# Changing a minibinder one round at a time

The target was a regulator of ribonuclease activity B domain-containing protein from Gammaproteobacteria.

Target sequence: MLGAKSMKSNNYERNVKVLEALQDAGSNVDKEHNIEHHFYCVSEESYQKLLELGRSAGYKIMFEGSADYGDGKMWQLDLVKSVKPSIDVLEAQTLELEAFAEKTESDYDGWGTEVEV

Starting minibinder sequence: NFEIERLKSKVEEFVKLLKKAEKNGNEEAAALPRKMIEIREKDLEFFFSPEEVKRFVEELKKEQ

This is the structural model for those sequences.
């Protein structure tokens, strides 16, 4: 398959800013970080499909949960993978996960991690 | 910095959901936004001290 990863994600500027903030906070980017990607779903079907895609792509579940607020239900899913954070790695993950969100009618809501010294 | 504003907005959204669940006495529904706030607090700590983040969240919870 000719799946070139030369494109920027929709979150490129976010990835740059968060990576800069991580480094400014003192993190050693030569160490692996658990990069926790946040998702929001409004249907159980979207949630289950996203979970299947994420696990098939090697992500683990960091958090999952749902709640009914009367005027709608919400599902939250955090998928995690341990990587050495660089802009290239974060862009590859983000492009993949944005595609998963599009396929499943879910929302990709960025990522976070813990500082690693 | 637009990422800071985005993160603050997400915390505000989850605080609203928490207040809605608490107003309705629905502790099961309150558990999710509590966890979501915790997760987003950690994201904000890249930009602010833990004390600043905690104060921000507490002030949101005090709003009518």
């Amino acid at each position: 398959m000719l799946g070139a990863k030369s494109m920027k994600s929709n979150n490129y500027e976010r990835n740059v800013k968060v990576l800069e903030a991580l480094q400014d906070a003192g993190s050693n980017v030569d160490k692996e970080h658990n990069i926790e990607h946040h998702f929001y779903c409004v249907s159980e079907e979207s949630y289950q499909k996203l979970l299947e895609l994420g696990r098939s792509a090697g992500y683990k579940i960091m958090f999952e949960g749902s709640a009914d607020y009367g005027d709608g239900k919400m599902w939250q899913l955090d998928l995690v993978k341990s990587v050495k954070p660089s802009i290239d790695v974060l862009e590859a993950q983000t492009l993949e996960l944005e595609a998963f969100a599009e396929k499943t009618e879910s929302d990709y809501d960025g990522w976070g991690t813990e500082v690693e010294v | 910095n637009f990422e800071i504003e985005r993160l603050k907005s997400k915390v505000e959204e989850f605080v609203k959901l928490l207040k809605k669940a608490e107003k309705n006495g629905n502790e099961e529904a309150a558990a999710l936004p509590r966890k979501m706030i915790e997760i987003r607090e950690k994201d904000l700590e890249f930009f602010f001290s833990p004390e600043e983040v905690k104060r921000f969240v507490e002030e949101l919870k005090k709003e009518q």

All structures and outcomes here are computational predictions, and none was confirmed by experiment.

## Round 1: Lys20Glu and Leu32Tyr

Lys20, on the binder's first helix, formed a salt bridge with target Asp71. Leu32, on the second helix, lay across target Phe63, Gly65, Ser66, Ala67 and Gln76. Changing both brought a large predicted loss, with no reliable binding arrangement. Glutamate may have repelled Asp71, or tyrosine may have been too bulky.

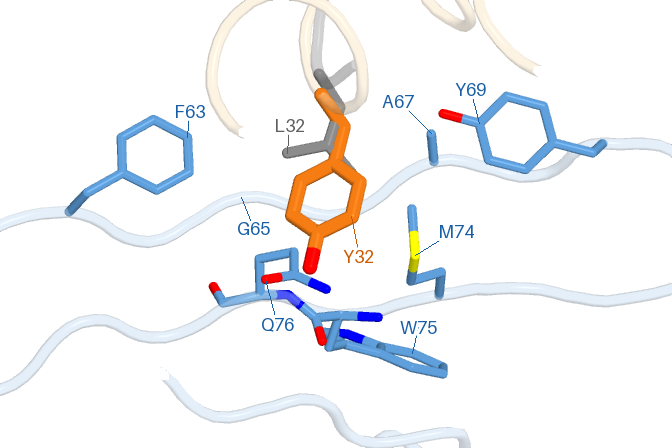
Leu32Tyr overlaid on the earlier pose near target Phe63, Gly65 and Gln76, with the old side chain gray, the new one orange and target residues blue. Throughout, dashed lines are the polar contacts of just the one model drawn; some don't hold up in repeat predictions, and the text doesn't count them.

## Round 2: Glu3Ser and Leu32Phe

Binder Glu3, early in the first helix, paired with target Arg14 and touched Val18. It became serine, while Leu32, over the target strand around Gly65, became phenylalanine. The pair was predicted to be strongly deleterious, and the binder could not be placed with confidence. Either the missing charge or the added ring could have been responsible.

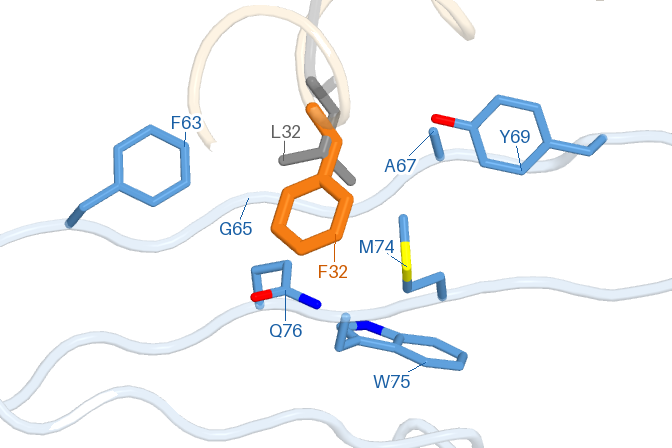
Leu32Phe overlaid on the earlier pose near target Phe63, Gly65 and Ala67.

## Round 3: Arg40Tyr and Asp43Lys

On the binder's second helix, Arg40 touched target His38 and formed a salt bridge with Asp109, while Asp43 hydrogen-bonded to His38. Replacing them gave a large predicted loss and no dependable pose. Tyrosine could not supply the salt bridge, and lysine put a positive charge near target Arg14, so both were plausible causes.

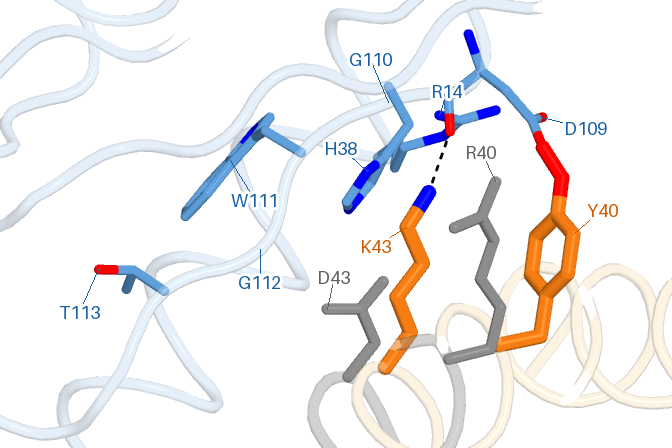
Arg40Tyr and Asp43Lys with target Arg14, His38 and Asp109.

## Round 4: Glu3Gln

This change kept the size of binder Glu3 but removed the charge that paired with target Arg14. It was predicted to be strongly deleterious, leaving the binder's placement uncertain. The starting design, still the working design, apparently depended on that salt bridge.

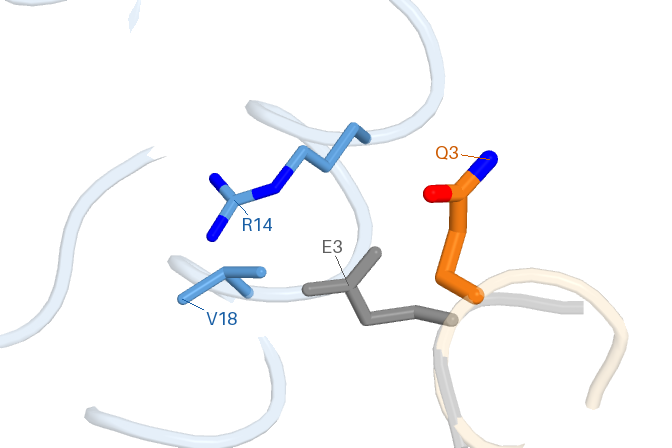
Glu3Gln overlaid on the earlier pose beside target Arg14 and Val18.

## Round 5: Pro33Ala

Pro33, in the binder's second helix, only grazed target Tyr69. Alanine there was predicted to be beneficial and entered the working design.

The backbone of Ala33 hydrogen-bonded to Tyr69, and binder Lys20 and Asn26 bonded to the backbone of target Tyr69 and Asp68, respectively. Proline lacks an amide hydrogen and distorts helices, so removing it probably let the binder settle against this target loop.

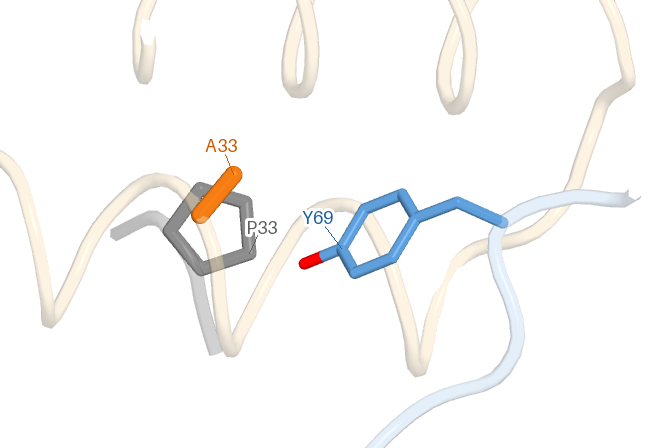
Pro33Ala beside target Tyr69.

## Round 6: Leu32Tyr

Binder Leu32 now rested on target Phe63, Gly65, Ser66 and Ala67. Tyrosine, tried alone, produced a large predicted loss with no trustworthy pose. Glycine and alanine leave a shallow patch close to the target's backbone, which likely offered too little room for a rigid ring.

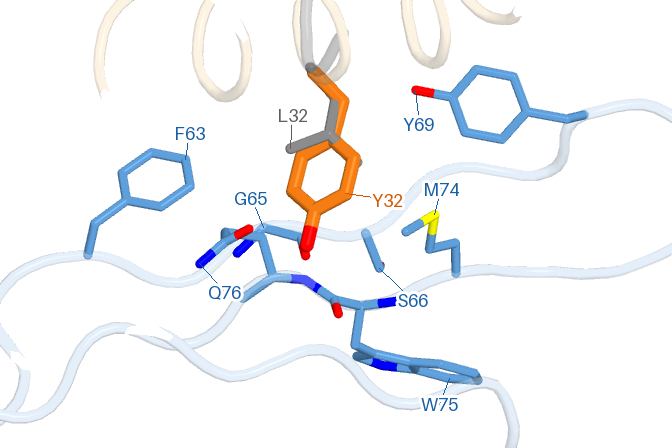
Leu32Tyr overlaid on the earlier pose near target Phe63, Gly65 and Ser66.

## Round 7: Leu32Glu

The same leucine, covering the target from Phe63 to Ala67, became glutamate. The result was a predicted loss, though milder than with tyrosine.

Glu32 stayed over Gly65, Ser66 and Ala67 and hydrogen-bonded to target Gln76, but left Phe63. Binder Arg40 lost its own bond to Gln76. The flexible side chain seemed to fit, but covering a charge was probably costlier than covering leucine.

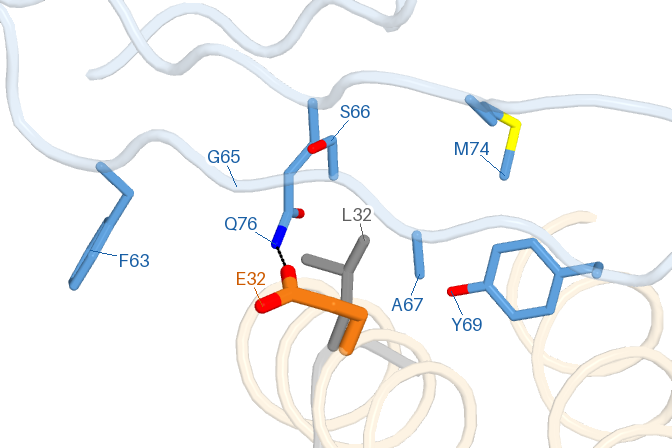
Leu32Glu with target Phe63, Gly65, Ala67 and Gln76.

## Round 8: Leu17Phe and Met36Asn

Leu17, on the binder's first helix, leaned against target Tyr69, and Met36, on the second, against Met74 and Gln76. Together the changes were predicted to be strongly deleterious, and no convincing complex emerged. Phenylalanine may have crowded Tyr69, or the short, polar asparagine may have left a greasy surface uncovered.

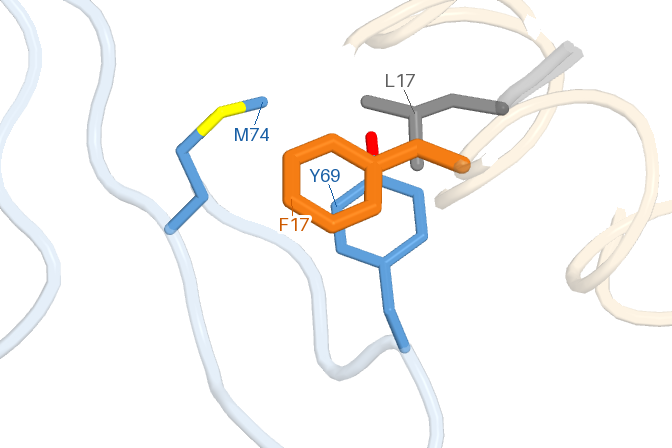
Leu17Phe beside target Tyr69 and Met74.

## Round 9: Met36Leu

Binder Met36, in contact with target Met74 and Gln76, became leucine. This was predicted to be neutral, and the working design kept methionine.

Leu36 held on to Gln76 but not Met74, while binder Ile39 traded target His38 and Gln76 for Phe63. A nonpolar side chain of similar volume apparently served about as well.

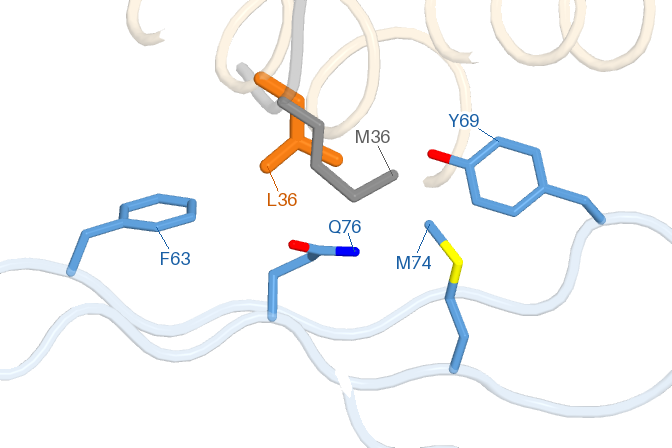
Met36Leu with target Met74 and Gln76.

## Round 10: Ala33Pro and Met36Val

Binder Ala33, whose backbone bonded to target Tyr69, reverted to proline, and Met36, against Met74 and Gln76, became valine. A large predicted loss followed.

The bond from position 33 disappeared, as did those from binder Lys20 and Asn26 to the target's backbone, and Val36 reached only Gln76. This mirrored round 5 and pointed to proline, although valine's smaller, helix-disfavoring side chain may have contributed.

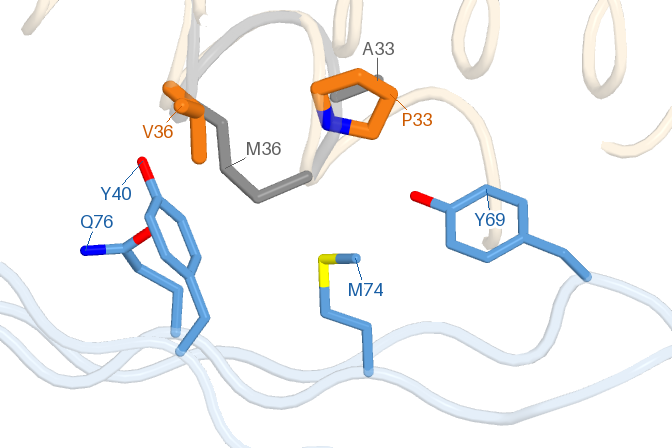
Ala33Pro and Met36Val with target Tyr69, Met74 and Gln76.

## Round 11: Glu3Gln and Phe46Glu

Binder Glu3 still paired with target Arg14, and Phe46, late in the second helix, nestled against target Ala21, Leu22 and Thr113. The double change was predicted to be strongly deleterious and gave no credible pose. It removed a salt bridge and put a charge on a mostly nonpolar patch, and either might have sufficed.

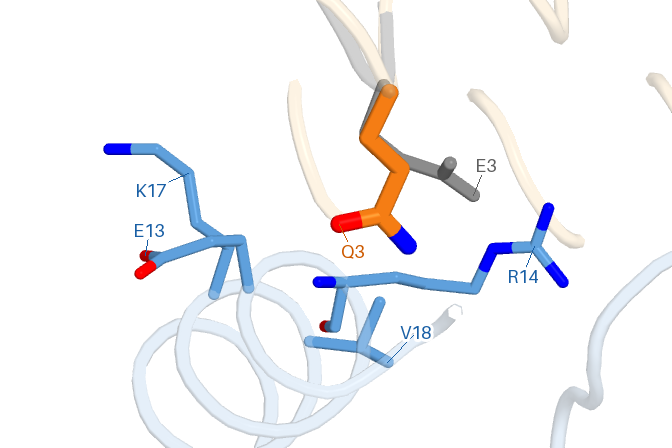
Glu3Gln overlaid on the earlier pose near target Glu13, Arg14 and Val18.

## Round 12: Lys35Arg and Asp43Ser

On the binder's second helix, Lys35 lay against target Phe63 and Asp43 hydrogen-bonded to His38. The two changes gave a predicted gain, and both joined the working design.

Arg35 kept the Phe63 contact, while Ser43 bonded to target Arg14. Binder Glu3 left Arg14 for target Asn11, and binder Arg6, no longer close to the like charge of Arg14, bonded to the backbone of target Tyr108. This rearrangement may explain the gain, but neither change could be credited alone.

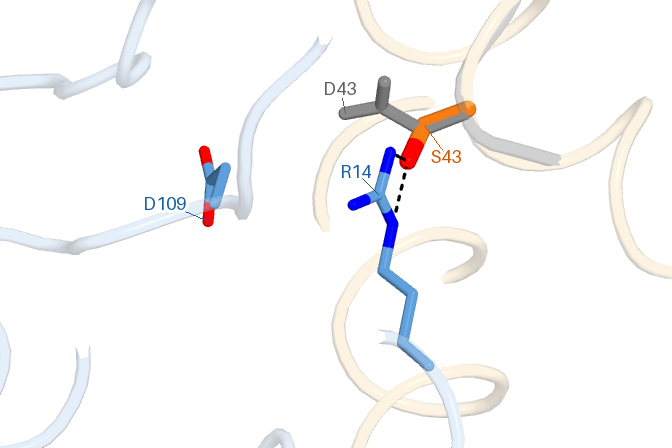
Asp43Ser near target Arg14 and Asp109, with the old binder overlaid on the new pose.

## Round 13: Leu32Val and Phe46Ile

Binder Leu32 covered target Phe63, Gly65, Ser66 and Ala67, and Phe46 met Val18 and Ala21. Shrinking both was predicted to be strongly deleterious.

The binder shifted, with Val32 touching only Ala67 and Ile46 touching Ala21 and Leu22. The smaller, beta-branched side chains probably filled their sites less well, though their separate effects were unresolved.

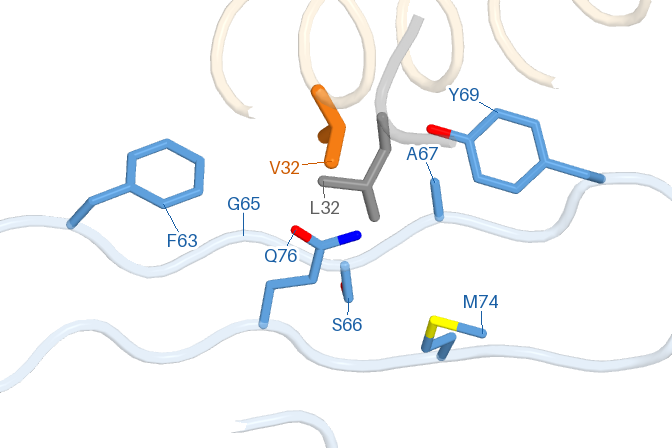
Leu32Val with target Phe63, Gly65, Ser66 and Ala67.

## Round 14: Glu3Gln and Ala33Ser

Binder Glu3 now touched target Asn11, while Ala33 lay against Tyr69 and bonded to it through the backbone. The combination was predicted to be beneficial and was carried into the working design.

Gln3 hydrogen-bonded to the backbone of target Asn10 and touched Asn11 and Arg14. Ser33 kept the backbone bond to Tyr69 and added a side-chain bond, and binder Lys10 gained a salt bridge with target Asp109. Unlike in rounds 4 and 11, Glu3 had no salt bridge to lose, which may be why glutamine was now acceptable. Either change could have supplied the gain.

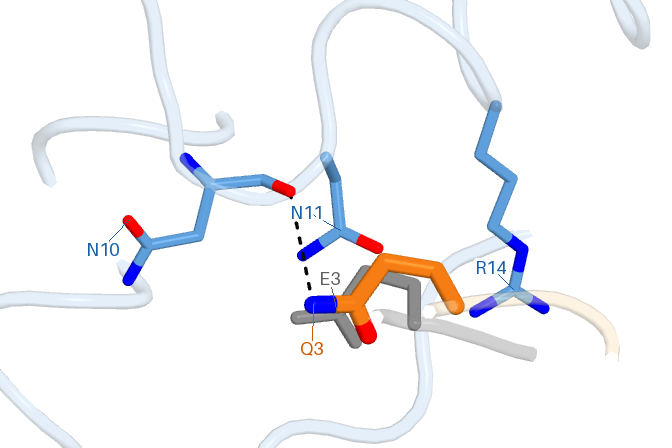
Glu3Gln with target Asn10, Asn11 and Arg14.

## Round 15: Leu32Tyr

Tyrosine again replaced binder Leu32, which now sat on target Gly65, Ser66 and Ala67. The predicted loss was large.

Tyr32 left Gly65, reached target Tyr69 and bonded to the backbone of Gln76, while binder Lys10 lost its salt bridge with Asp109. Accommodating the ring seemed to disturb distant contacts, outweighing the new bond.

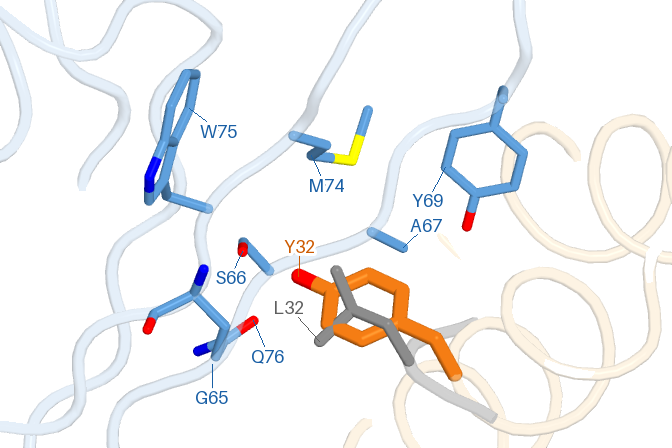
Leu32Tyr with target Gly65, Ala67, Tyr69 and Gln76.

## Round 16: Gln3Ile and Ser43Arg

Binder Gln3 bonded to target Asn10 and touched Asn11 and Arg14, whereas Ser43 now just brushed Arg14, His38 and Trp111. These changes were predicted to be strongly deleterious.

Ile3, unable to form a side-chain hydrogen bond, scarcely reached Asn10. Arg43 bonded to the backbone of target Asp109 but sat against the like-charged Arg14, and binder Lys10 lost target Asp107 and Asp109. Both changes may have hurt.

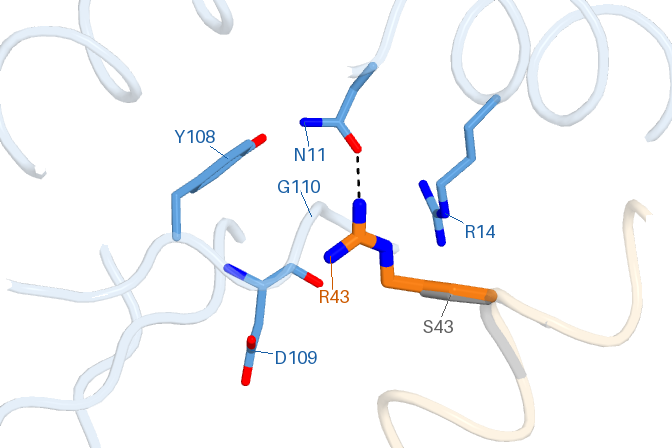
Ser43Arg near target Arg14, Asp109 and Gly110, with the old binder overlaid on the new pose.

## Round 17: Ser43Thr

Binder Ser43, in light contact with target Arg14, His38 and Trp111, gained a methyl group as threonine. The outcome was a large predicted loss.

Thr43 grazed His38 and Trp111, while binder Lys10 lost its salt bridge with target Asp109 and Phe46 left target Gly112. Branching may have nudged the helix, but the local contacts did not explain so large an effect.

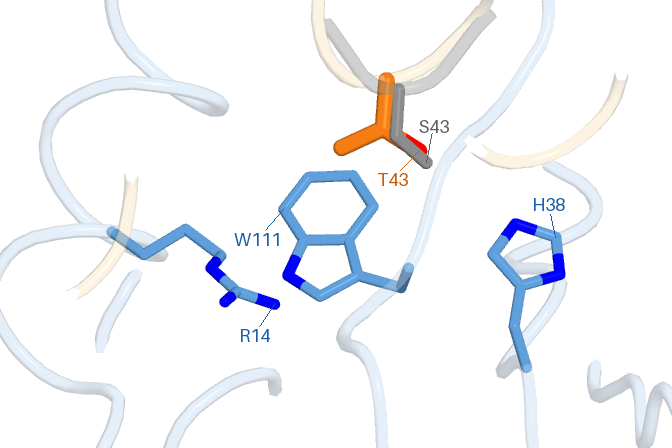
Ser43Thr with target Arg14, His38 and Trp111.

## Round 18: Phe47Leu

Phe47, at the end of the binder's second helix, lay along target Arg14, Lys17 and Val18. Leucine was predicted to be neutral, so phenylalanine stayed.

Leu47 kept Lys17 and Val18 but not Arg14. Binder Gln3 lost its bond to target Asn10, while Ser43 gained one to His38. Nonpolar cover of this target helix apparently did not require a ring.

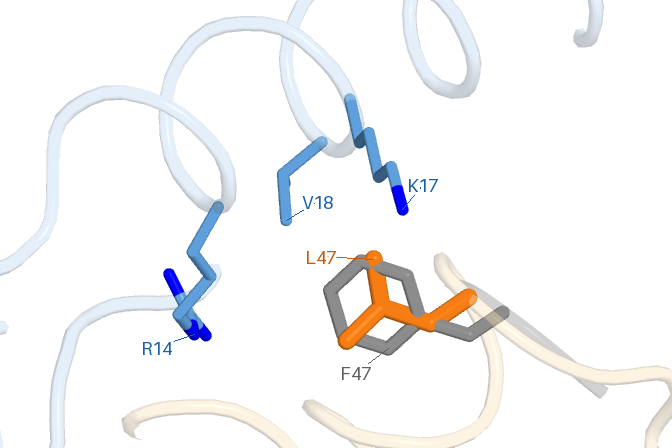
Phe47Leu with target Arg14, Lys17 and Val18.

## The final design

The best design came from round 14 and differed from the start by Glu3Gln, Pro33Ser, Lys35Arg and Asp43Ser. It represented a large predicted gain, with a confidently modelled interface.

Final sequence: NFQIERLKSKVEEFVKLLKKAEKNGNEEAAALSRRMIEIREKSLEFFFSPEEVKRFVEELKKEQ

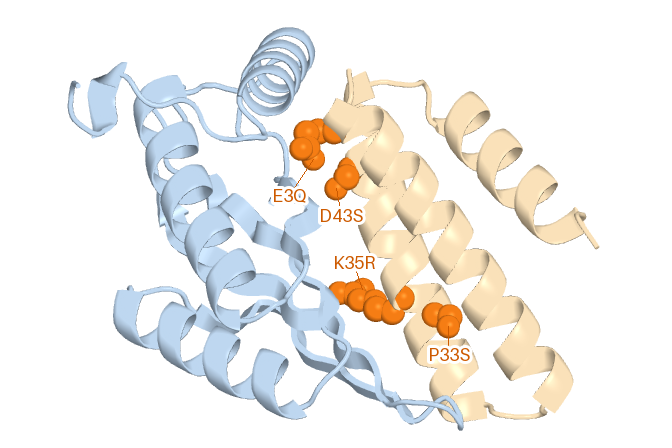
The final complex, with the target pale blue, the binder pale orange and side chains that differ from the start as orange spheres.

## What the predictions favored

Over target Gly65, Ser66 and Ala67, the predictions favored leucine at binder position 32. Tyrosine and glutamate were deleterious alone, and phenylalanine and valine appeared only in deleterious pairs. Position 33 favored alanine or serine over proline, with the backbone free to bond to target Tyr69.

Nonpolar binder residues carried much of the remaining interface: Phe14 against target Tyr40, Leu17 against Tyr69 and Met74, Met36 and Ile39 against Gln76, and Phe46 and Phe47 along the target helix around Val18. Leucine was tolerated at 36 and 47. Smaller or more polar residues at 36 and 46 looked risky, though they were tested only in pairs.

Positive charges suited the target's acidic residues, with binder Arg6, Lys10 and Arg40 meeting the Asp107 and Asp109 patch, and Lys20 meeting Asp71. Binder position 43, near target Arg14, did best as a small serine; threonine was deleterious, and lysine and arginine were each part of a large predicted loss. Binder position 3 depended on its surroundings: the predictions favored glutamate while it paired with Arg14, and accepted glutamine once that pairing was gone.